Substitutions in an antibody Fv directed at a Catenulispora cupin domain-containing protein

Target, a cupin domain-containing protein from Catenulispora: MHVFNRSTAQASTTGAVEVVRWEQFQGADQLPFGGMWYSVAPGSSSAKDQHPDVELSLVLGGVAEVEAADGTITAVAAGSGFLLASNESHIVHNSSPDTPVVVFSAYWMPDGDPQNTETRER

Starting Fv, with VH and VL each numbered sequentially: VH: QVQLVQSGAEVKKPGASVKVSCKGSGYTFTSYAIHWVRQAPGQRLEWIGEIYPGASYIRYNQKFKGRVTLTVDISASTAYMELSSLRSEDTAVYYCARRKGSSYYLDIWGQGTLVTVSS VL: DVVMTQSPLSLPVTPGEPASISCRSSQSVVLRYGVDYINWYLQKPGQSPQLLIYGTFIRYSGVPDRFSGSGSGTDFTLKISRVEAEDVGVYYCMQVGPNLYTFGQGTKVEIK

Predicted structure:
């Protein structure tokens, strides 16, 4: 059994975001998906992100305010999750003055039915 | 064990095309992307593109868009890189390397294929 | 475009001594919420590149513990605590971006 412990792991910090990637844990190479924890500091936002992987995110603490490409913001409280489709642009906001947003994410490449923006060249 | 074995060295004239193969063995081919990277004599490594057989996903470095075509033959566990309209500056060693689908590192590299373009 | 700049470009070393290689990106690259992901490769003479460090600090399987990686933002470092003769070659950092993988120009490590 391999235990992944966020509080004692090495994190990467950029601005208001802290990321703990699961690749550092013994046994994580057995996973068919990429895994991470991330946190967004109180009163702060993540950078805009976009990637070809599908991402399932589970909010572990605080309220994630997820902004879509069209500017629509959806609040996702702790105990709930959200699914980001391939290349779905997003920003995670945290409007709380004192509580970090903490999220677990699993991400993987979609099945072989690419969208129009993921084309075979020639 | 886990290997990527590339096709042999090629000598081409300017304007021709070259197709380099990369056969994977010892792992589940469709669980890994295949990247192509080249190194001209005395130069840094330069990323060409990637193809992910399991997802029919292809990306190209814009520098090579229109001249490079990446394909796979899943049944043969083989990836191919075809570079057309060759120029003398395309003389380089061409490498394939694999990346686990949701990781961001190239862990196993092929032995390289020297492509020489000379008039 | 992101430019990766390594320093030094040439690093003569005495076996048993420490070595340090710097890698700087022209801008912080957004990958999975704006965090850094730097890989380090060694290309020994006449060989293809081999992975040493990924995710800025994670040693690849079989890589000796004398190799360590660190850094954040735009500044990253590979350290070799005690250089050995088999460590000679060209070291490359690679920055991972959403649609582009960018290598530094390389640092040639050689025994003086």

All structures and binding outcomes were computed predictions rather than measurements.

1. The VH G101Y variant was predicted to bind about as well as the starting design, which remained the reference. In CDR-H3, glycine had only grazed target D53 and M109. Tyrosine rested against target P32 and W108, but the added contact brought no evident benefit.

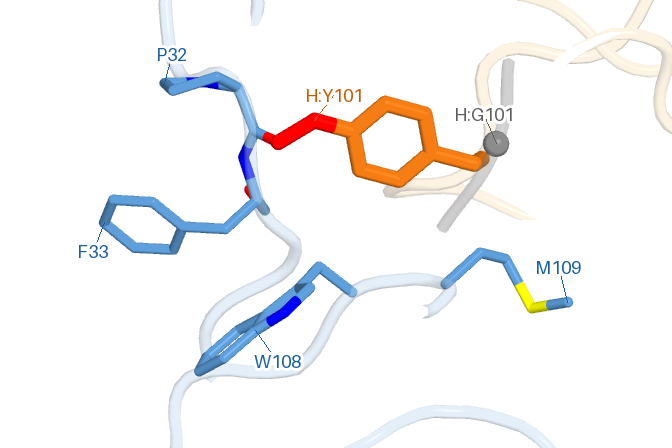
VH G101Y near target P32, F33, W108 and M109, with the old side chain gray, the new one orange and target residues blue. Throughout, dashed lines are the polar contacts of just the one model drawn; the text follows the consensus of the predictions, so the two can differ.

2. In predicted binding, VH Y52F + VL Y33I + VL F57S was a large step backward from the reference. The original aromatics had touched three target patches: M109, the M36/Y38/H90 region and Q10/Q24, respectively. The variant could not be placed reliably, so the loss could not be traced to any one contact.

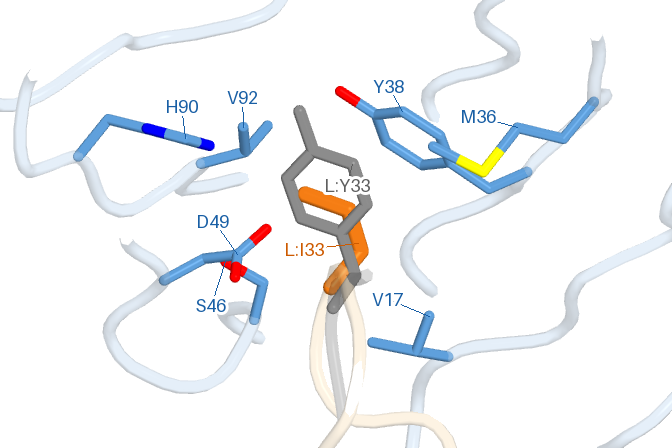
VL Y33I near target M36, Y38 and H90.

3. For VH I58E + VL Y37N + VL F57H, predicted affinity was sharply down. VH I58 had made no stable contact, whereas VL Y37 had hydrogen-bonded to target E23 and VL F57 had lain against target Q10 and Q24. Smaller, polar replacements may have weakened this patch, but no dependable binding geometry emerged to confirm it.

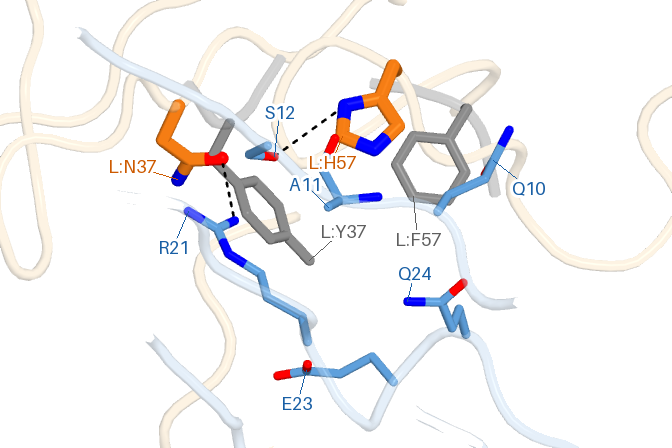
VL Y37N + VL F57H near target Q10, R21, E23 and Q24.

4. Incorporating VH R59Y was not expected to alter affinity appreciably. The CDR-H2 arginine had lacked a steady partner, and tyrosine reached target R120. Despite this extra packing, the substitution was not retained.

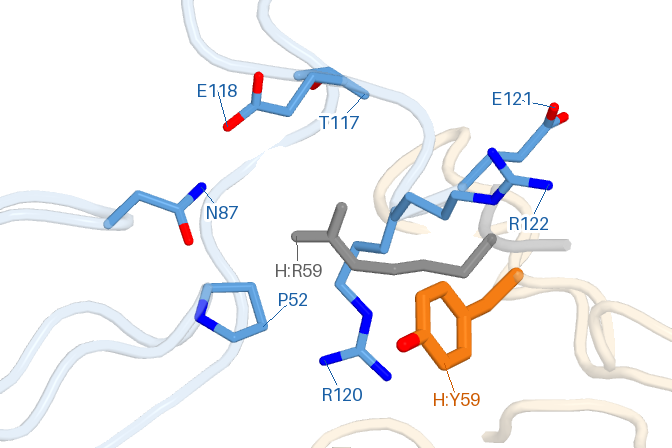
VH R59Y near target P52 and R120.

5. VH S103R was predicted to leave the Fv better able to bind, and the variant became the reference. Serine had merely brushed target E23. Arginine packed against it and hydrogen-bonded to the backbone of target A28, L31 and F33. Its reach and multiple donors probably explained the gain, although the binding pose also shifted and VL R32 lost its bonds to target H51 and E55.

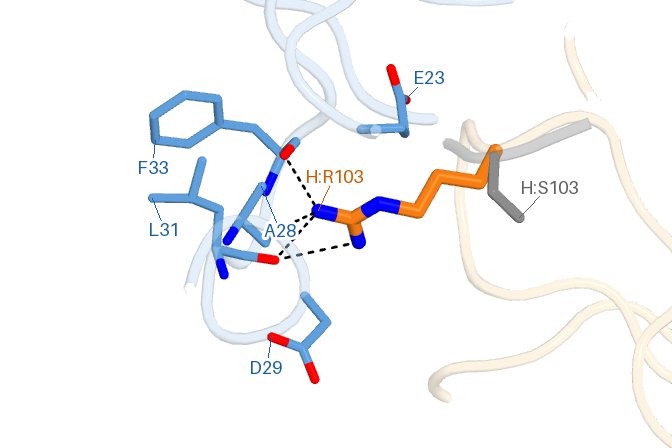
VH S103R near target E23, A28, L31 and F33.

6. In modelled binding, VH G101Y + VH R103S + VL Y101N fell behind the reference. The new tyrosine contacted target W108 and M109, while VL position 101 made no stable contact before or after. Restoring serine removed the arginine's backbone hydrogen bonds, the likeliest cause given variant 5.

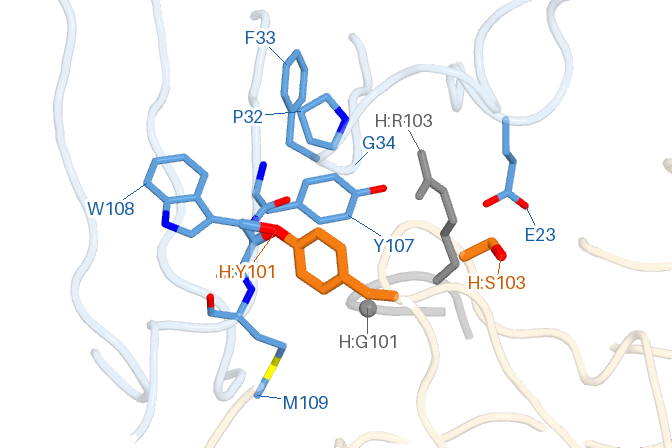
VH G101Y + VH R103S near target E23, F33, W108 and M109.

7. With VH K100V + VH R103T + VL Y33K, computed affinity dropped steeply. Both VH substitutions removed hydrogen bonds to the backbone of the target's A28–F33 segment. In CDR-L1, lysine formed salt bridges with target D49 and E55 but gave up most of tyrosine's packing. The new charge pairs apparently could not offset the combined losses.

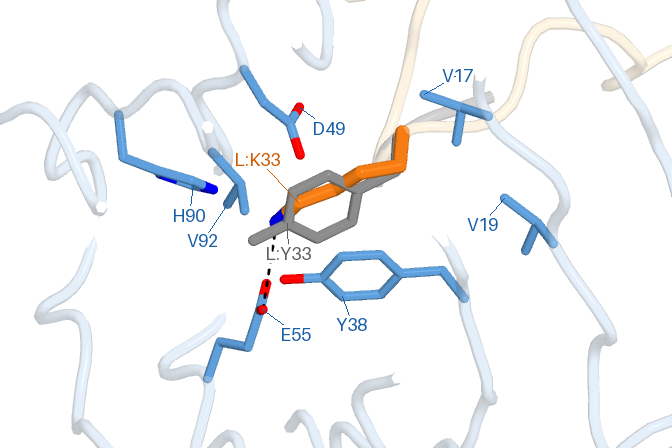
VL Y33K near target Y38, D49, E55 and H90.

8. Introducing VH R103S + VL Y33F was expected to reduce affinity greatly. The arginine's backbone bonds disappeared and the Fv shifted. Phenylalanine still packed in the tyrosine's site but lacked its hydrogen bonds to target Y38, E55 and H90. The drop exceeded a simple reversal of variant 5, suggesting that phenylalanine carried its own cost.

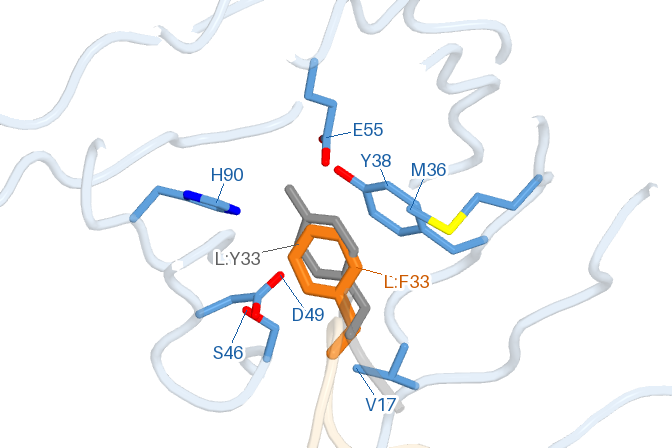
VL Y33F near target Y38, E55 and H90.

9. The VL D36S variant was predicted to be less able to bind the target. In the reference, this CDR-L1 aspartate hydrogen-bonded to target S12 and formed a salt bridge with target R21. Serine only skimmed target T14, suggesting that the carboxylate's charge and reach mattered.

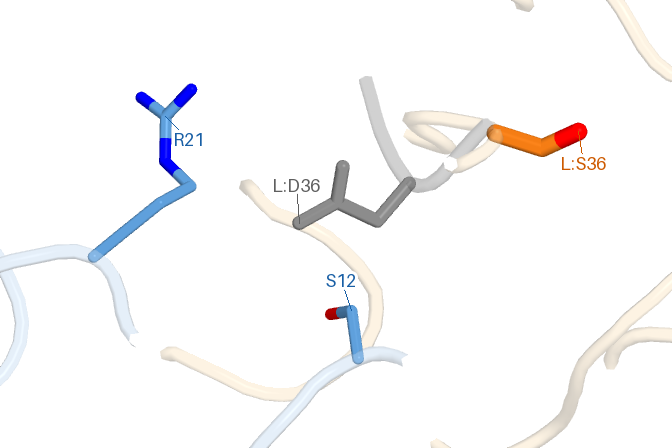
VL D36S near target S12 and R21.

10. VH Y57I + VL D36L was a step backward in computed binding. Isoleucine exchanged the CDR-H2 tyrosine's contacts with target P52 and M109 for one with P110. Leucine, which cannot pair with the charge of target R21, found no steady partner. This agreed with variant 9, although either substitution could have contributed.

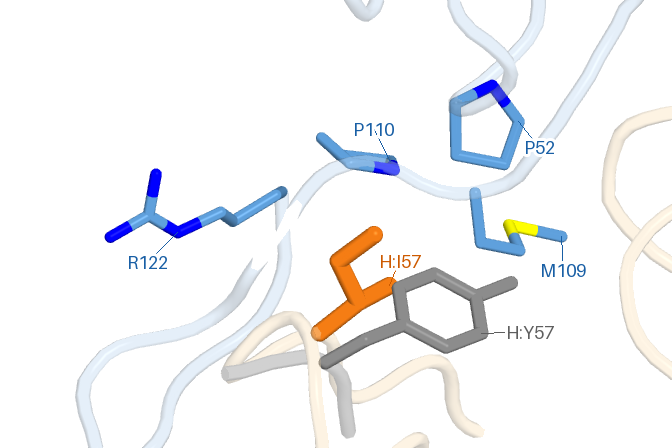
VH Y57I near target P52, M109 and P110.

11. For VH A55H + VL Y33M, predicted affinity was essentially flat, and the reference stood. Where alanine had scarcely reached the target, histidine contacted target M109 and hydrogen-bonded to the P110 backbone. Methionine lost tyrosine's hydrogen bonds but still packed against target M36, Y38 and V92. Either both substitutions were tolerated or their effects cancelled.

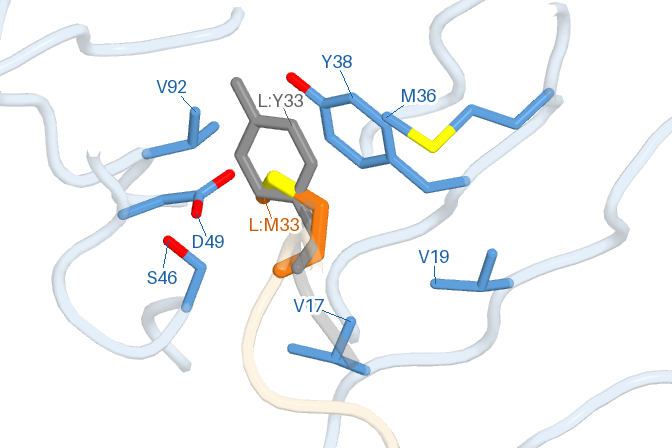
VL Y33M near target M36, Y38 and V92.

12. Incorporating VH S102G + VL V35S was expected to boost affinity, and this variant became the reference. Glycine gave up serine's contacts with target Y107 and M109 but bonded to target D53 through its backbone. Where valine had only packed against target T14, VL S35 hydrogen-bonded to it through both side chain and backbone. A better polar match or a more flexible CDR-H3 could have helped, but neither substitution was tested alone.

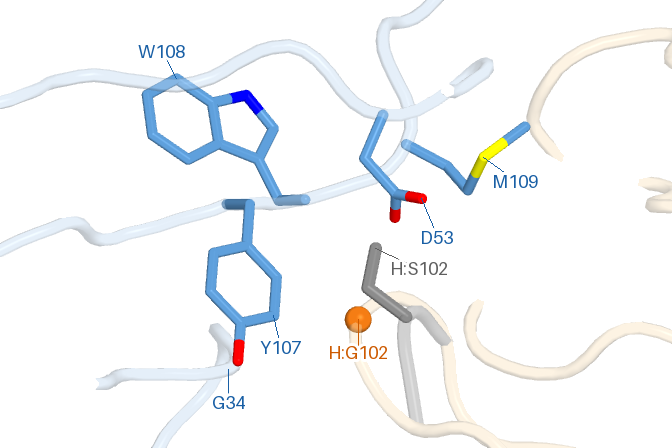
VH S102G near target D53, Y107 and M109.

13. VH Y52D was predicted to leave the Fv about as able to bind as the reference and was not carried forward. Aspartate, like tyrosine, lay against target M109, suggesting that this CDR-H2 position did not require a ring.

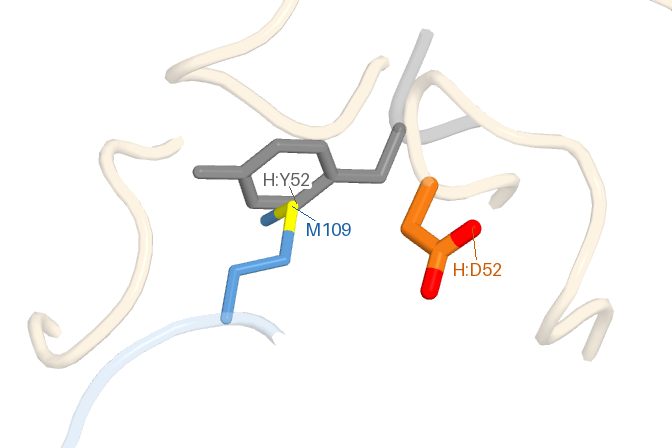
VH Y52D near target M109.

14. In predicted binding, VH A33F + VH A55S + VL Y33M improved on the reference and replaced it. In CDR-H1, phenylalanine reached target M109, where alanine had made no stable contact, while VH S55 largely relinquished packing on that residue. VL M33 kept contact with target M36, Y38 and S46 but lost the bond to H90, and VL Y37 gained a hydrogen bond to target E23. The new aromatic packing plausibly helped, although its contribution was not isolated.

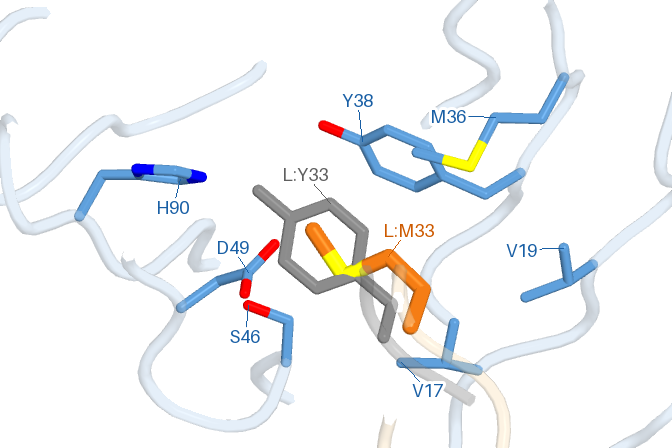
VL Y33M near target M36, Y38, S46 and H90.

Variant 14 was the best design overall, with predicted binding far better than at the start. It carried VH A33F + VH A55S + VH S102G + VH S103R + VL Y33M + VL V35S.

Final Fv: VH: QVQLVQSGAEVKKPGASVKVSCKGSGYTFTSYFIHWVRQAPGQRLEWIGEIYPGSSYIRYNQKFKGRVTLTVDISASTAYMELSSLRSEDTAVYYCARRKGGRYYLDIWGQGTLVTVSS VL: DVVMTQSPLSLPVTPGEPASISCRSSQSVVLRMGSDYINWYLQKPGQSPQLLIYGTFIRYSGVPDRFSGSGSGTDFTLKISRVEAEDVGVYYCMQVGPNLYTFGQGTKVEIK

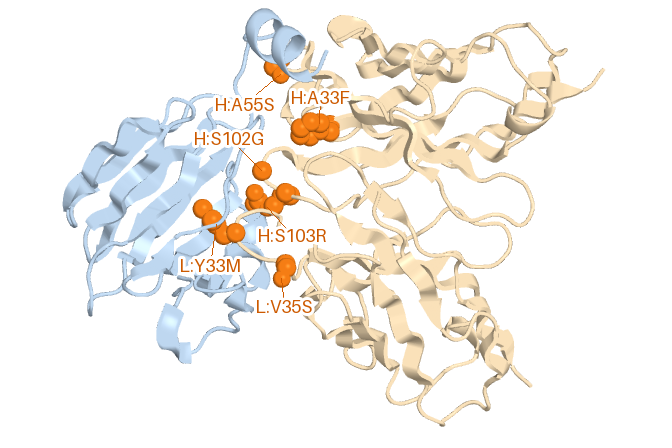
The final complex, with the target pale blue, the Fv pale orange and side chains that differ from the start as orange spheres.

Against this target, the predictions most clearly favored arginine at VH 103, bonding to the target's A28–F33 backbone, and aspartate at VL 36, pairing with target R21. Other contacts in the favored interface joined VL R32 to acidic target D53 and E55, aromatic VL Y37 and VL F57 to the target's E23/Q24 patch, and VH Y57 to target P52 and M109. An aromatic at VH 33, glycine at VH 102, flexible, hydrophobic methionine at VL 33 and a small polar residue at VL 35 were favored only as parts of combinations.

The predictions disfavored shortening VH R103 or neutralizing VL D36, as well as combinations that placed isoleucine, lysine or phenylalanine at VL 33 or replaced VL Y37 or VL F57. Adding tyrosine at VH 59 or VH 101 created contacts without a predicted gain.